How can an antibody grip a surface where long, charged side chains lie beside a loop of small, mostly uncharged residues? This site on a bacterial protein-tyrosine-phosphatase poses both problems: charges need partners when water is displaced, while valine, proline and exposed backbone offer mainly a shape to match.

Target: MNAKSMRILFLCTRNSCRSIMAEAITNHYSNGRYLSFSAGSVPTGKVHPKALKTLANHDIKPNAPRSKSWNEFKSESIDLVITVCDQVARESCPIFLGHPKILHWSIPDPAKVKGSEMQINNGFEEVFSQLKQRIEKELLS

Starting antibody Fv: VH: QITLKESGPTLVKPTQTLTLTCTVSGFSLTDYDFHWIRQPPGKALEWLGVIYVDGTKSYNAAFMSRLTITKDNSKNQVVLTMNNMDPVDTATYYCARSGDYYVYFEYWGQGTLVTVSS VL: DIQMTQSPSSLSASVGDRVTITCKASQDIDDYLAWYQQKPGKAPKLLIYDADDRATGVPDRFSGSGYGTDFTFTISSLQPEDIATYFCQQQSAQNGTFGQGTKLEIK

Backbone model:
């Protein structure tokens, strides 16, 4: 019987790529130690298809992924907030219940990669790898 | 095919409440966030607020004490209510929707000029 | 709030000229900037999003560039139908603030 999961909120401006992948990776590998969510300060309302494809390439199935406002979490008890893009770290985020510790991971935006389809797909794979490595080292060790 | 249309009064007296309705077609309000923006004559556009797909809202802090945005998904309508109108609130009021994969306003109503005077 | 300072406030140019308009943000907004065209009595029209991407159906004479705080909008060869006010908007924060606009006239 596991103890109550630690609640993590991953933040990125658009909540379409990096924070979506971070949420899914953490939930997939944590074995119930963490329950993670994601949100954006200015959400697109749409998850990027290549973020979902990249997760699928690694056999990770996100649970109902959605690009959504961080205001949805104002009433939630959050233990840890992790900002995954530099822009959102510069913004004043809402006060969350639980007075969470705030960490910052500077992750490049895979949606900004230009070039061939292969170059773009490789950009998403690199971001996935960076996120997985951070999660393993800082959350799962 | 996507259309947005503002409707409501064009003249409001000071202290009165403004109610504007945006009627949409060509998409579902269950799939898109929806915004109100205004433009005082000869001045810059001002973002007023958003109602998200799930019905939660975010307002510009300068207006939040007197501003309410609601929607009725079945009627394809988004409603702006702004209390205690003042002559400085005279502006063209727009409803707007973002594009599919970016947050910038791709679709706008034609706008409605609301004049606040006694 | 993030302040957007647009320059110049007005501009006169001839058909065929290269036109350049700038926006400066009061803080780093990455590339979260759009450019709009607004003709008198009309709603704004989105031209450029994310600093340098053209919206659907926008002619390739319109372009944008920039990252961080300094942004440029260019019309490579001005056409008579380009008479309008042009303005930027940041969407780095939910309160997406707009520049005051640049009124473009044809000589």
């Amino acid at each position: 019987m596991n103890a109550k999961s630690m609640r993590i909120l991953f933040l990125c401006t658009r909540n379409s790529c990096r924070s979506i992948m971070a949420e899914a990776i953490t939930n997939h590998y944590s074995n119930g130690r963490y329950l993670s969510f994601s949100a954006g300060s200015v959400p697109t309302g749409k998850v990027h298809p290549k973020a979902l494809k990249t997760l699928a390439n690694h056999d990770i199935k996100p649970n109902a992924p959605r690009s959504k406002s961080w205001n949805e979490f104002k009433s939630e008890s959050i233990d840890l907030v992790i900002t995954v893009c530099d822009q959102v770290a510069r913004e004043s985020c809402p006060i969350f219940l639980g007075h969470p510790k705030i960490l910052h991971w500077s992750i490049p935006d895979p949606a900004k990669v230009k070039g061939s389809e292969m170059q773009i797909n490789n950009g998403f794979e690199e971001v996935f790898s960076q996120l997985k490595q951070r999660i393993e080292k800082e959350l799962l060790s | 095919q996507i259309t947005l249309k503002e409707s409501g009064p064009t003249l409001v007296k000071p202290t009165q409440t403004l109610t504007l309705t945006c009627t949409v077609s060509g998409f579902s309000l269950t799939d898109y966030d929806f915004h109100w923006i205004r433009q005082p004559p000869g001045k810059a556009l001002e973002w007023l607020g958003v109602i998200y797909v799930d019905g939660t809202k975010s307002y510009n802090a300068a207006f939040m004490s007197r501003l309410t945005i609601t929607k009725d998904n079945s009627k394809n309508q988004v409603v702006l209510t702004m209390n205690n109108m003042d002559p400085v609130d005279t502006a063209t009021y727009y409803c707007a929707r973002s594009g599919d994969y970016y947050v910038y306003f791709e679709y706008w109503g034609q706008g409605t000029l609301v004049t606040v005077s006694s | 709030d993030i302040q957007m300072t647009q320059s110049p406030s007005s501009l006169s140019a001839s058909v065929g000229d290269r036109v350049t308009i700038t926006c400066k943000a009061s803080q780093d907004i990455d590339d979260y900037l759009a450019w709009y065209q607004q003709k008198p009595g009309k709603a704004p029209k989105l031209l450029i999003y994310d600093a340098d991407d053209r919206a659907t159906g926008v002619p390739d004479r319109f372009s944008g560039s920039g990252y961080g705080t300094d942004f440029t909008f260019t019309i490579s060869s001005l056409q008579p139908e380009d008479i309008a006010t042009y303005f930027c908007q940041q969407q780095s924060a939910q309160n997406g603030t707009f520049g005051q606009g640049t009124k473009l006239e044809i000589k």

H: and L: mark the antibody's heavy and light chains, and target residues have no prefix. Numbering is sequential along each chain. All structures and outcomes here are computed, so verdicts on binding describe predicted interface quality, untested by experiment. Each trial edits the template, the best design so far, beginning with this Fv.

## Trial 1: Size and shape

What does H:Tyr52→Thr/H:Val103→Leu, in CDR-H2 and CDR-H3, do?

Result: The pair is expected to hurt greatly. In the template, H:Tyr52 rests against Pro43 and Ser69, while H:Val103 fits among Arg14, Val42 and Thr44. The variant cannot be placed reliably. Losing the ring or reshaping the aliphatic side chain could spoil the fit, but their effects cannot be separated.

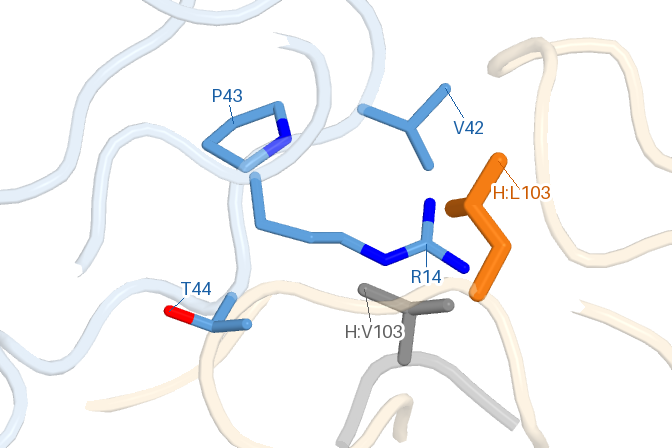
H:Val103→Leu is overlaid on the template's pose, with the old side chain gray, the new one orange, and target residues Arg14, Val42, Pro43 and Thr44 blue. In every panel, a dashed line is a polar contact in that particular model; the description keeps to bonds found in a majority of the models.

## Trial 2: Amide to methyl

How does L:Gln94→Ala in CDR-L3 fare?

Result: It comes out far behind in the prediction. Glutamine lies against Val42, and with alanine no dependable pose emerges. A lone methyl group may be too short to preserve that contact.

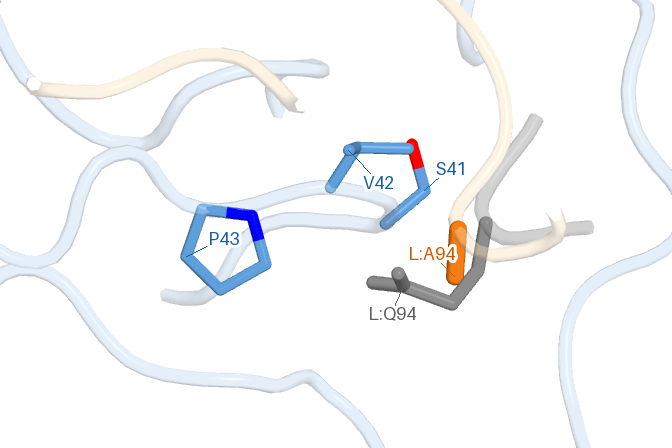
L:Gln94→Ala is overlaid on the template's pose beside Ser41, Val42 and Pro43.

## Trial 3: Charges and rings

What follows from H:Tyr52→Lys/H:Asp100→Gly/H:Tyr104→Trp, spanning CDR-H2 and CDR-H3?

Result: The prediction puts it far behind. The edits replace the ring on Pro43 and Ser69, an aspartate grazing Thr44 and Lys46, and the tyrosine that hydrogen-bonds to Arg14. The variant's placement is uncertain. Either tyrosine could matter, as could the more positive charge near a basic site.

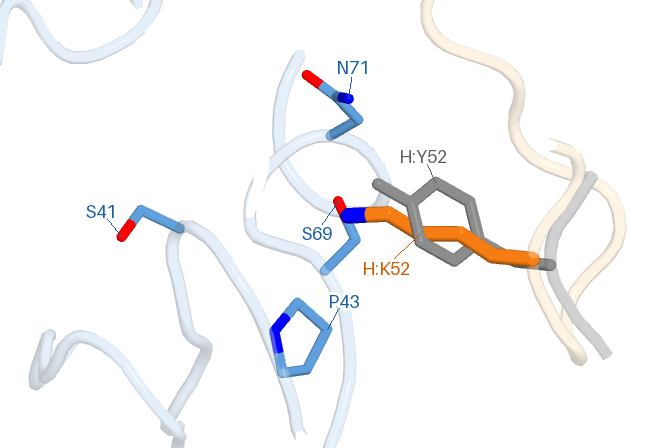
H:Tyr52→Lys is overlaid on the template's pose near Pro43, Ser69 and Asn71.

## Trial 4: Acid to aromatic

Does H:Asp33→Phe in CDR-H1 help or hurt?

Result: On this template it is expected to hurt badly. Aspartate only brushes Pro43, and the variant has no trustworthy pose. That faint original contact does not explain so large a loss.

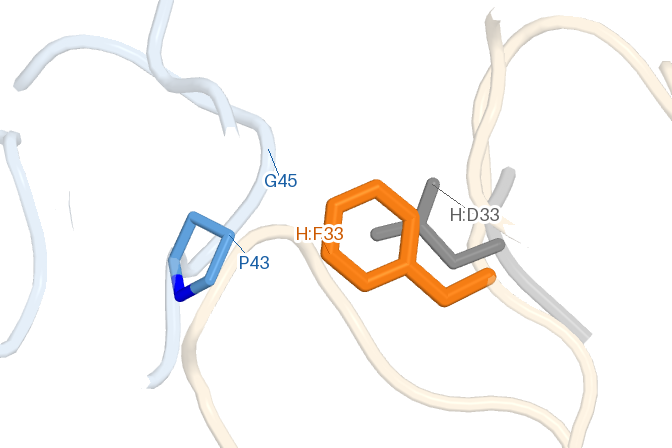
H:Asp33→Phe is overlaid on the template's pose beside Pro43 and Gly45.

## Trial 5: Tyrosines in CDR-L1

Where does L:Gln27→Tyr/L:Asp30→Tyr leave the design?

Result: It falls far behind in the prediction. L:Gln27 has no stable target contact, whereas L:Asp30 forms a salt bridge with Arg90. The new contacts are uncertain. Losing that charge pair is a plausible cause, though neither edit is isolated.

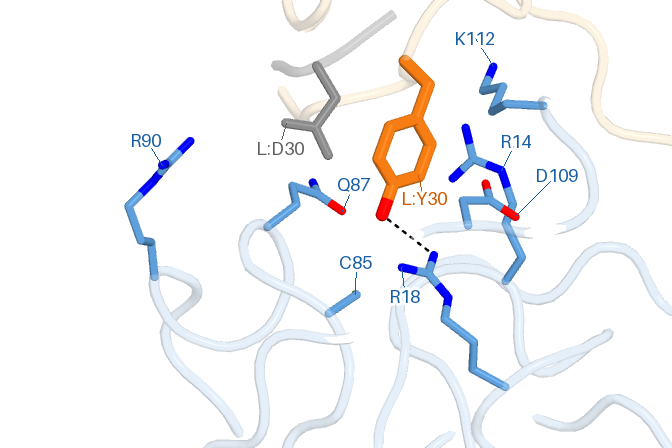
L:Asp30→Tyr is shown with target residues including Arg14, Gln87, Arg90 and Lys112.

## Trial 6: Longer charged side chains

What is the effect of H:Asp54→Glu/L:Ile29→Arg/L:Asp30→Glu, in CDR-H2 and CDR-L1?

Result: Together they are expected to hurt severely. H:Asp54 sits against the like-charged Glu72, L:Ile29 has no steady target partner, and L:Asp30 pairs with Arg90. No reliable pose shows their replacements at work. Glutamate keeps the charge but moves it outward, and arginine might disturb the light-chain loop.

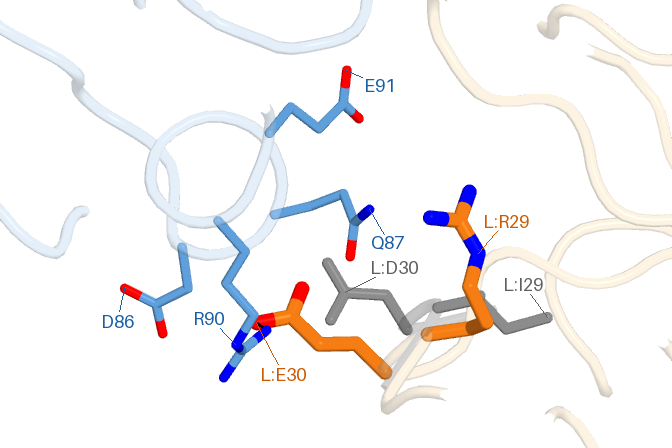
L:Asp30→Glu/L:Ile29→Arg is shown with Asp86, Gln87, Arg90 and Glu91.

## Trial 7: Two hydroxyls

How does H:Tyr32→Phe/H:Tyr52→Phe, in CDR-H1 and CDR-H2, compare with the template?

Result: It comes out far behind in the prediction. H:Tyr32 leans on Lys46, and H:Tyr52 on Pro43 and Ser69. Both rings remain, yet the variant finds no convincing pose. At least one hydroxyl seems to matter, although the contacts do not reveal why.

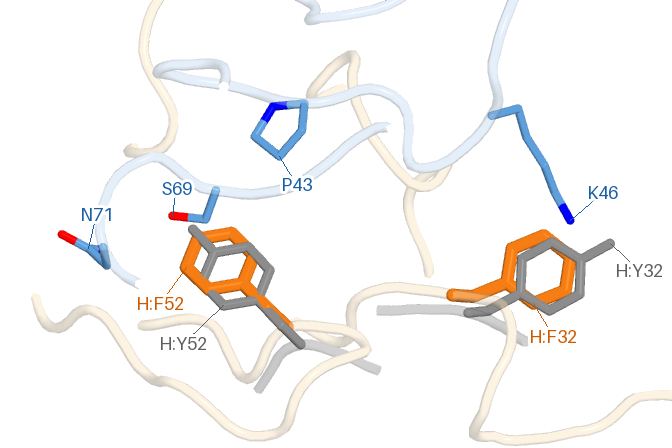
H:Tyr32→Phe/H:Tyr52→Phe is overlaid on the template's pose with Pro43, Lys46, Ser69 and Asn71.

## Trial 8: Smaller side chains

What happens with H:Lys57→Thr/H:Tyr102→Ser/H:Glu106→Ala, in CDR-H2 and CDR-H3?

Result: The set is expected to help, and all three edits enter the template. H:Thr57 gives up lysine's faint contact with Asn71, H:Ser102 begins to brush Thr44, and position H:106 has no steady contact before or after.

Elsewhere, H:Asp54 stops pressing against Glu72 and gains a salt bridge with Arg66, while L:Asp31 loses its packing against Lys112. The benefit may be indirect, through better charge pairing, and no single edit can claim it.

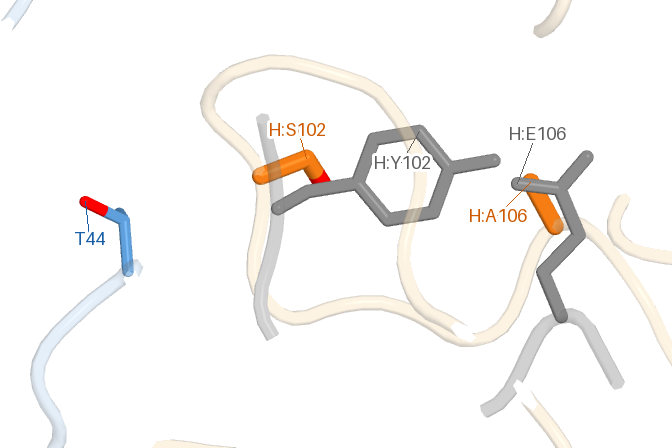
H:Tyr102→Ser/H:Glu106→Ala is shown with Thr44.

## Trial 9: Across the light-chain loops

How does the design respond to L:Asp31→Gly/L:Asp50→Ile/L:Gln94→Gly?

Result: The prediction leaves it far behind. Both aspartates form salt bridges with Lys112 in the template, and L:Gln94 meets Val42. The variant lacks those side chains and cannot be positioned with confidence. Lost charge pairing, lost packing and the flexibility of glycine could all contribute.

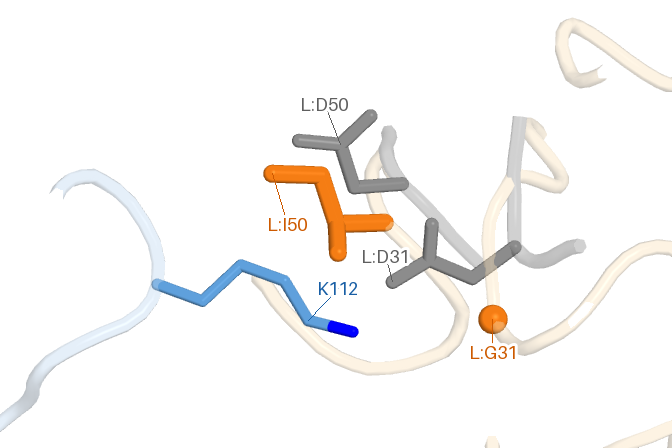
L:Asp31→Gly/L:Asp50→Ile is shown with Lys112.

## Trial 10: Both CDR3 loops

Does H:Ser102→His/L:Ala93→Ile come out ahead or behind?

Result: It comes out ahead in the prediction and becomes the template. Histidine grazes Thr44 just as serine does. Where L:Ala93 only skims Val42, isoleucine settles against Glu91, whose methylene groups can offer nonpolar surface despite its charged tip.

L:Asp31 also regains its packing against Lys112, while the H:Asp54 bridge to Arg66 and the packing of L:Asp30 against Gln87 disappear. The isoleucine contact may explain the gain, but histidine could share the credit.

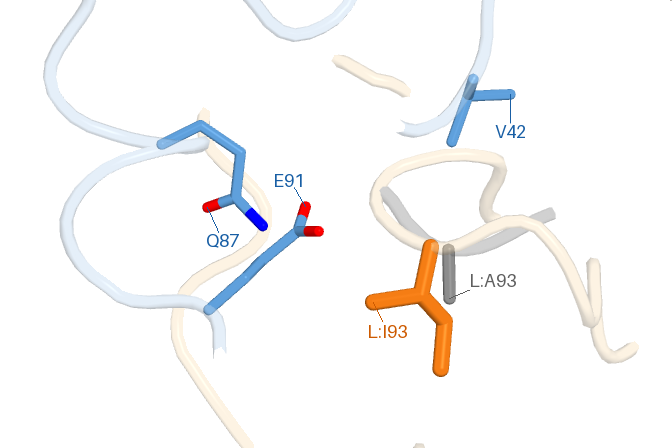
L:Ala93→Ile is shown with Val42, Gln87 and Glu91.

## Trial 11: Histidine in CDR-L1

What does L:Ile29→His do?

Result: It is expected to hurt greatly. Isoleucine makes no lasting target contact, and histidine lightly touches Gln87 and Arg90. Lys112 gains a backbone hydrogen bond with L:Asp50 and salt bridges with L:Asp52 and L:Asp53. However, the hydrogen bonds from H:Ser58 to Asn71 and L:Ser92 to Gln87 vanish, as does the packing of L:Gln94 against Val42.

Such scattered changes suggest that isoleucine supports the loop and thereby the docking angle, which would also fit trial 6.

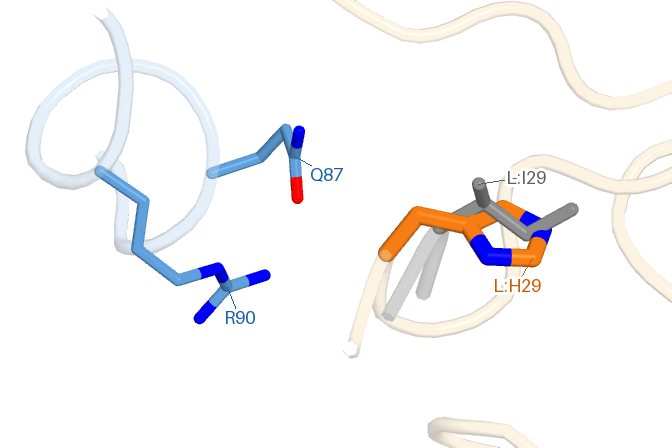
L:Ile29→His is shown with Gln87 and Arg90.

## Trial 12: Acid to amide

How does L:Asp30→Asn in CDR-L1 fare?

Result: The prediction places it behind the template. The salt bridge with Arg90 becomes a hydrogen bond, and asparagine also rests against Gln87. Since the two side chains are nearly the same size, the negative charge appears to be worth more than the added packing.

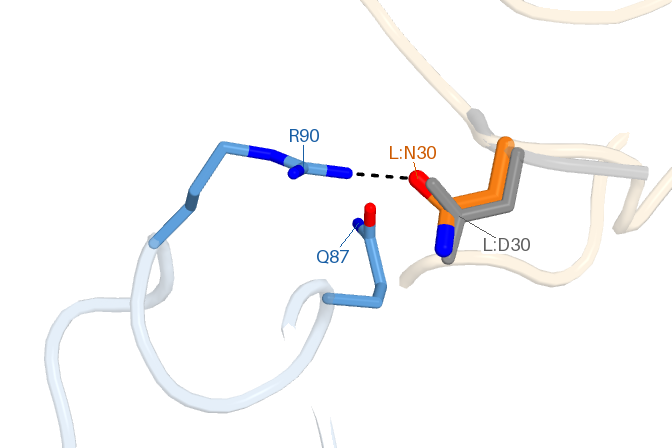
L:Asp30→Asn is shown with Gln87 and Arg90.

## Trial 13: Phenylalanine in CDR-H1

What does H:Asp33→Phe do on the current template?

Result: It is expected to help and is carried forward. Aspartate makes only glancing contact with Pro43 and Gly45, whereas phenylalanine lies across Pro43, Thr44 and Gly45. A flat ring plausibly suits proline and the backbone that glycine leaves exposed.

The same edit comes out far behind in trial 4. The templates differ only by the edits from trials 8 and 10, so these apparently let the ring fit, though the contacts do not show how.

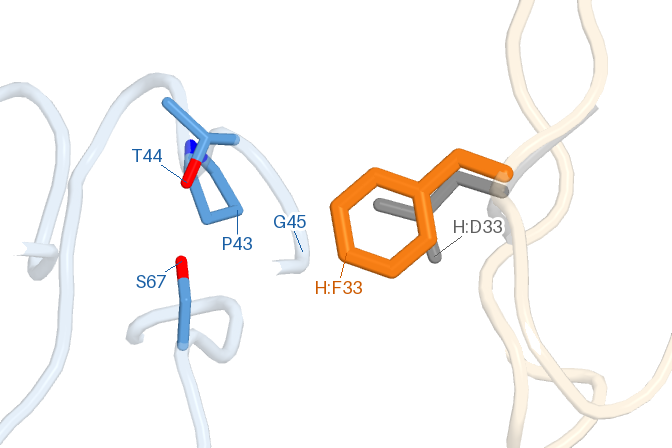
H:Asp33→Phe is shown with Pro43, Thr44, Gly45 and Ser67.

## Trial 14: Edits in both chains

What follows from H:Asp31→Trp/H:Ser98→Asn/L:Gln94→Thr, in CDR-H1, CDR-H3 and CDR-L3?

Result: The combination comes out behind in the prediction. H:Asp31 has a backbone hydrogen bond with Lys46, which tryptophan merely brushes. H:Asn98 turns serine's light touch on Thr44 into a hydrogen bond to its backbone, and L:Thr94 trades packing against Val42 for a hydrogen bond to the Ser41 backbone. The new bonds apparently fail to repay the losses, perhaps because they replace bonds to water.

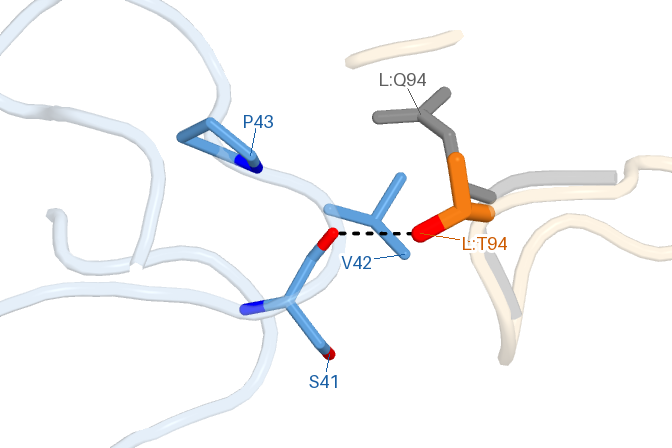
L:Gln94→Thr is shown with Ser41, Val42 and Pro43.

## Trial 15: Hydroxyl to hydrocarbon

Does L:Ser92→Leu in CDR-L3 help or hurt?

Result: It is expected to hurt. Serine hydrogen-bonds to Gln87, while leucine can only lean against it. L:Asp30 gains packing and a hydrogen bond with Gln87, and L:Asp50 a salt bridge with Lys112, but L:Asp28 loses both its packing and its salt bridge with Arg90. The added bulk may shift the neighbouring polar network.

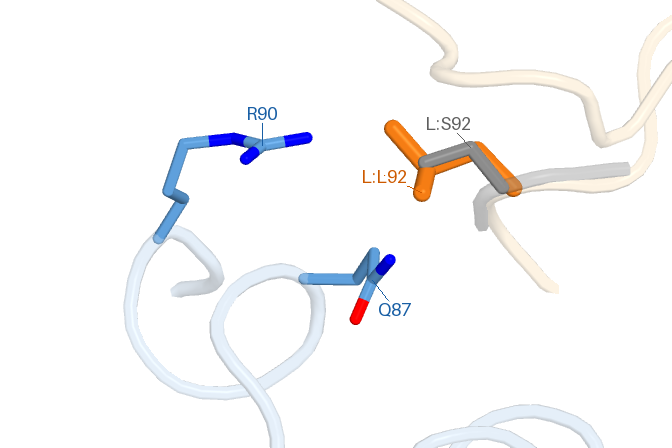
L:Ser92→Leu is shown with Gln87 and Arg90.

## What the target wants

The best design is the template from trial 13, far ahead of the start in the prediction. It carries H:Asp33→Phe/H:Lys57→Thr/H:Tyr102→His/H:Glu106→Ala/L:Ala93→Ile.

Final design: VH: QITLKESGPTLVKPTQTLTLTCTVSGFSLTDYFFHWIRQPPGKALEWLGVIYVDGTTSYNAAFMSRLTITKDNSKNQVVLTMNNMDPVDTATYYCARSGDYHVYFAYWGQGTLVTVSS VL: DIQMTQSPSSLSASVGDRVTITCKASQDIDDYLAWYQQKPGKAPKLLIYDADDRATGVPDRFSGSGYGTDFTFTISSLQPEDIATYFCQQQSIQNGTFGQGTKLEIK

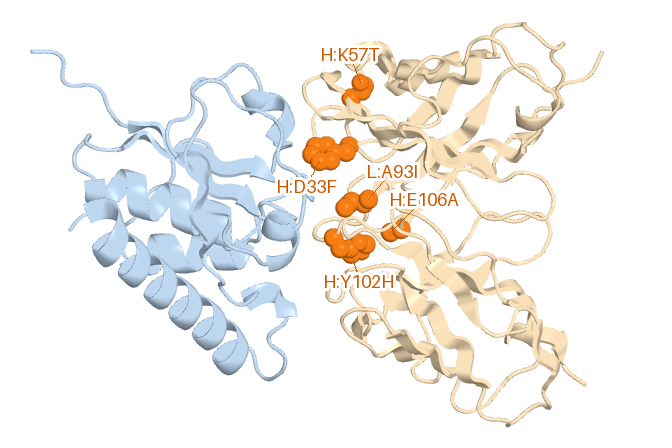
The final complex shows the target in pale blue and the binder in pale orange, with side chains that differ from the start as orange spheres.

The predictions favor light-chain acids opposite the target's basic residues: L:Asp28 and L:Asp30 at Arg90, L:Asp31 at Lys112, and L:Asp52 and L:Asp53 at both Lys112 and Lys114. The evidence for charge is cleanest at L:Asp30. Arg14 is instead held by neutral partners, through packing from H:Val103 and L:Tyr32 and hydrogen bonds with H:Tyr104 and L:Gln91.

Along the loop from Val42 to Lys46, they favor close, largely aromatic packing. H:Phe33 and H:Tyr52 cover Pro43, H:Tyr32 and H:Tyr101 meet Lys46, and H:Val103 and L:Gln94 reach Val42. Nearby, the small, polar L:Ser92 suits Gln87, and the larger, nonpolar L:Ile93 reaches Glu91.

They disfavor neutralizing L:Asp30, shortening L:Gln94, putting hydrophobic bulk at L:Ser92, and making L:Ile29 polar. Every set of edits replacing H:Tyr52 also falls far behind, although that position is never tested alone. Finally, the preference for H:Phe33 depends on its surroundings, so an edit rejected on one template can deserve another try on a later one.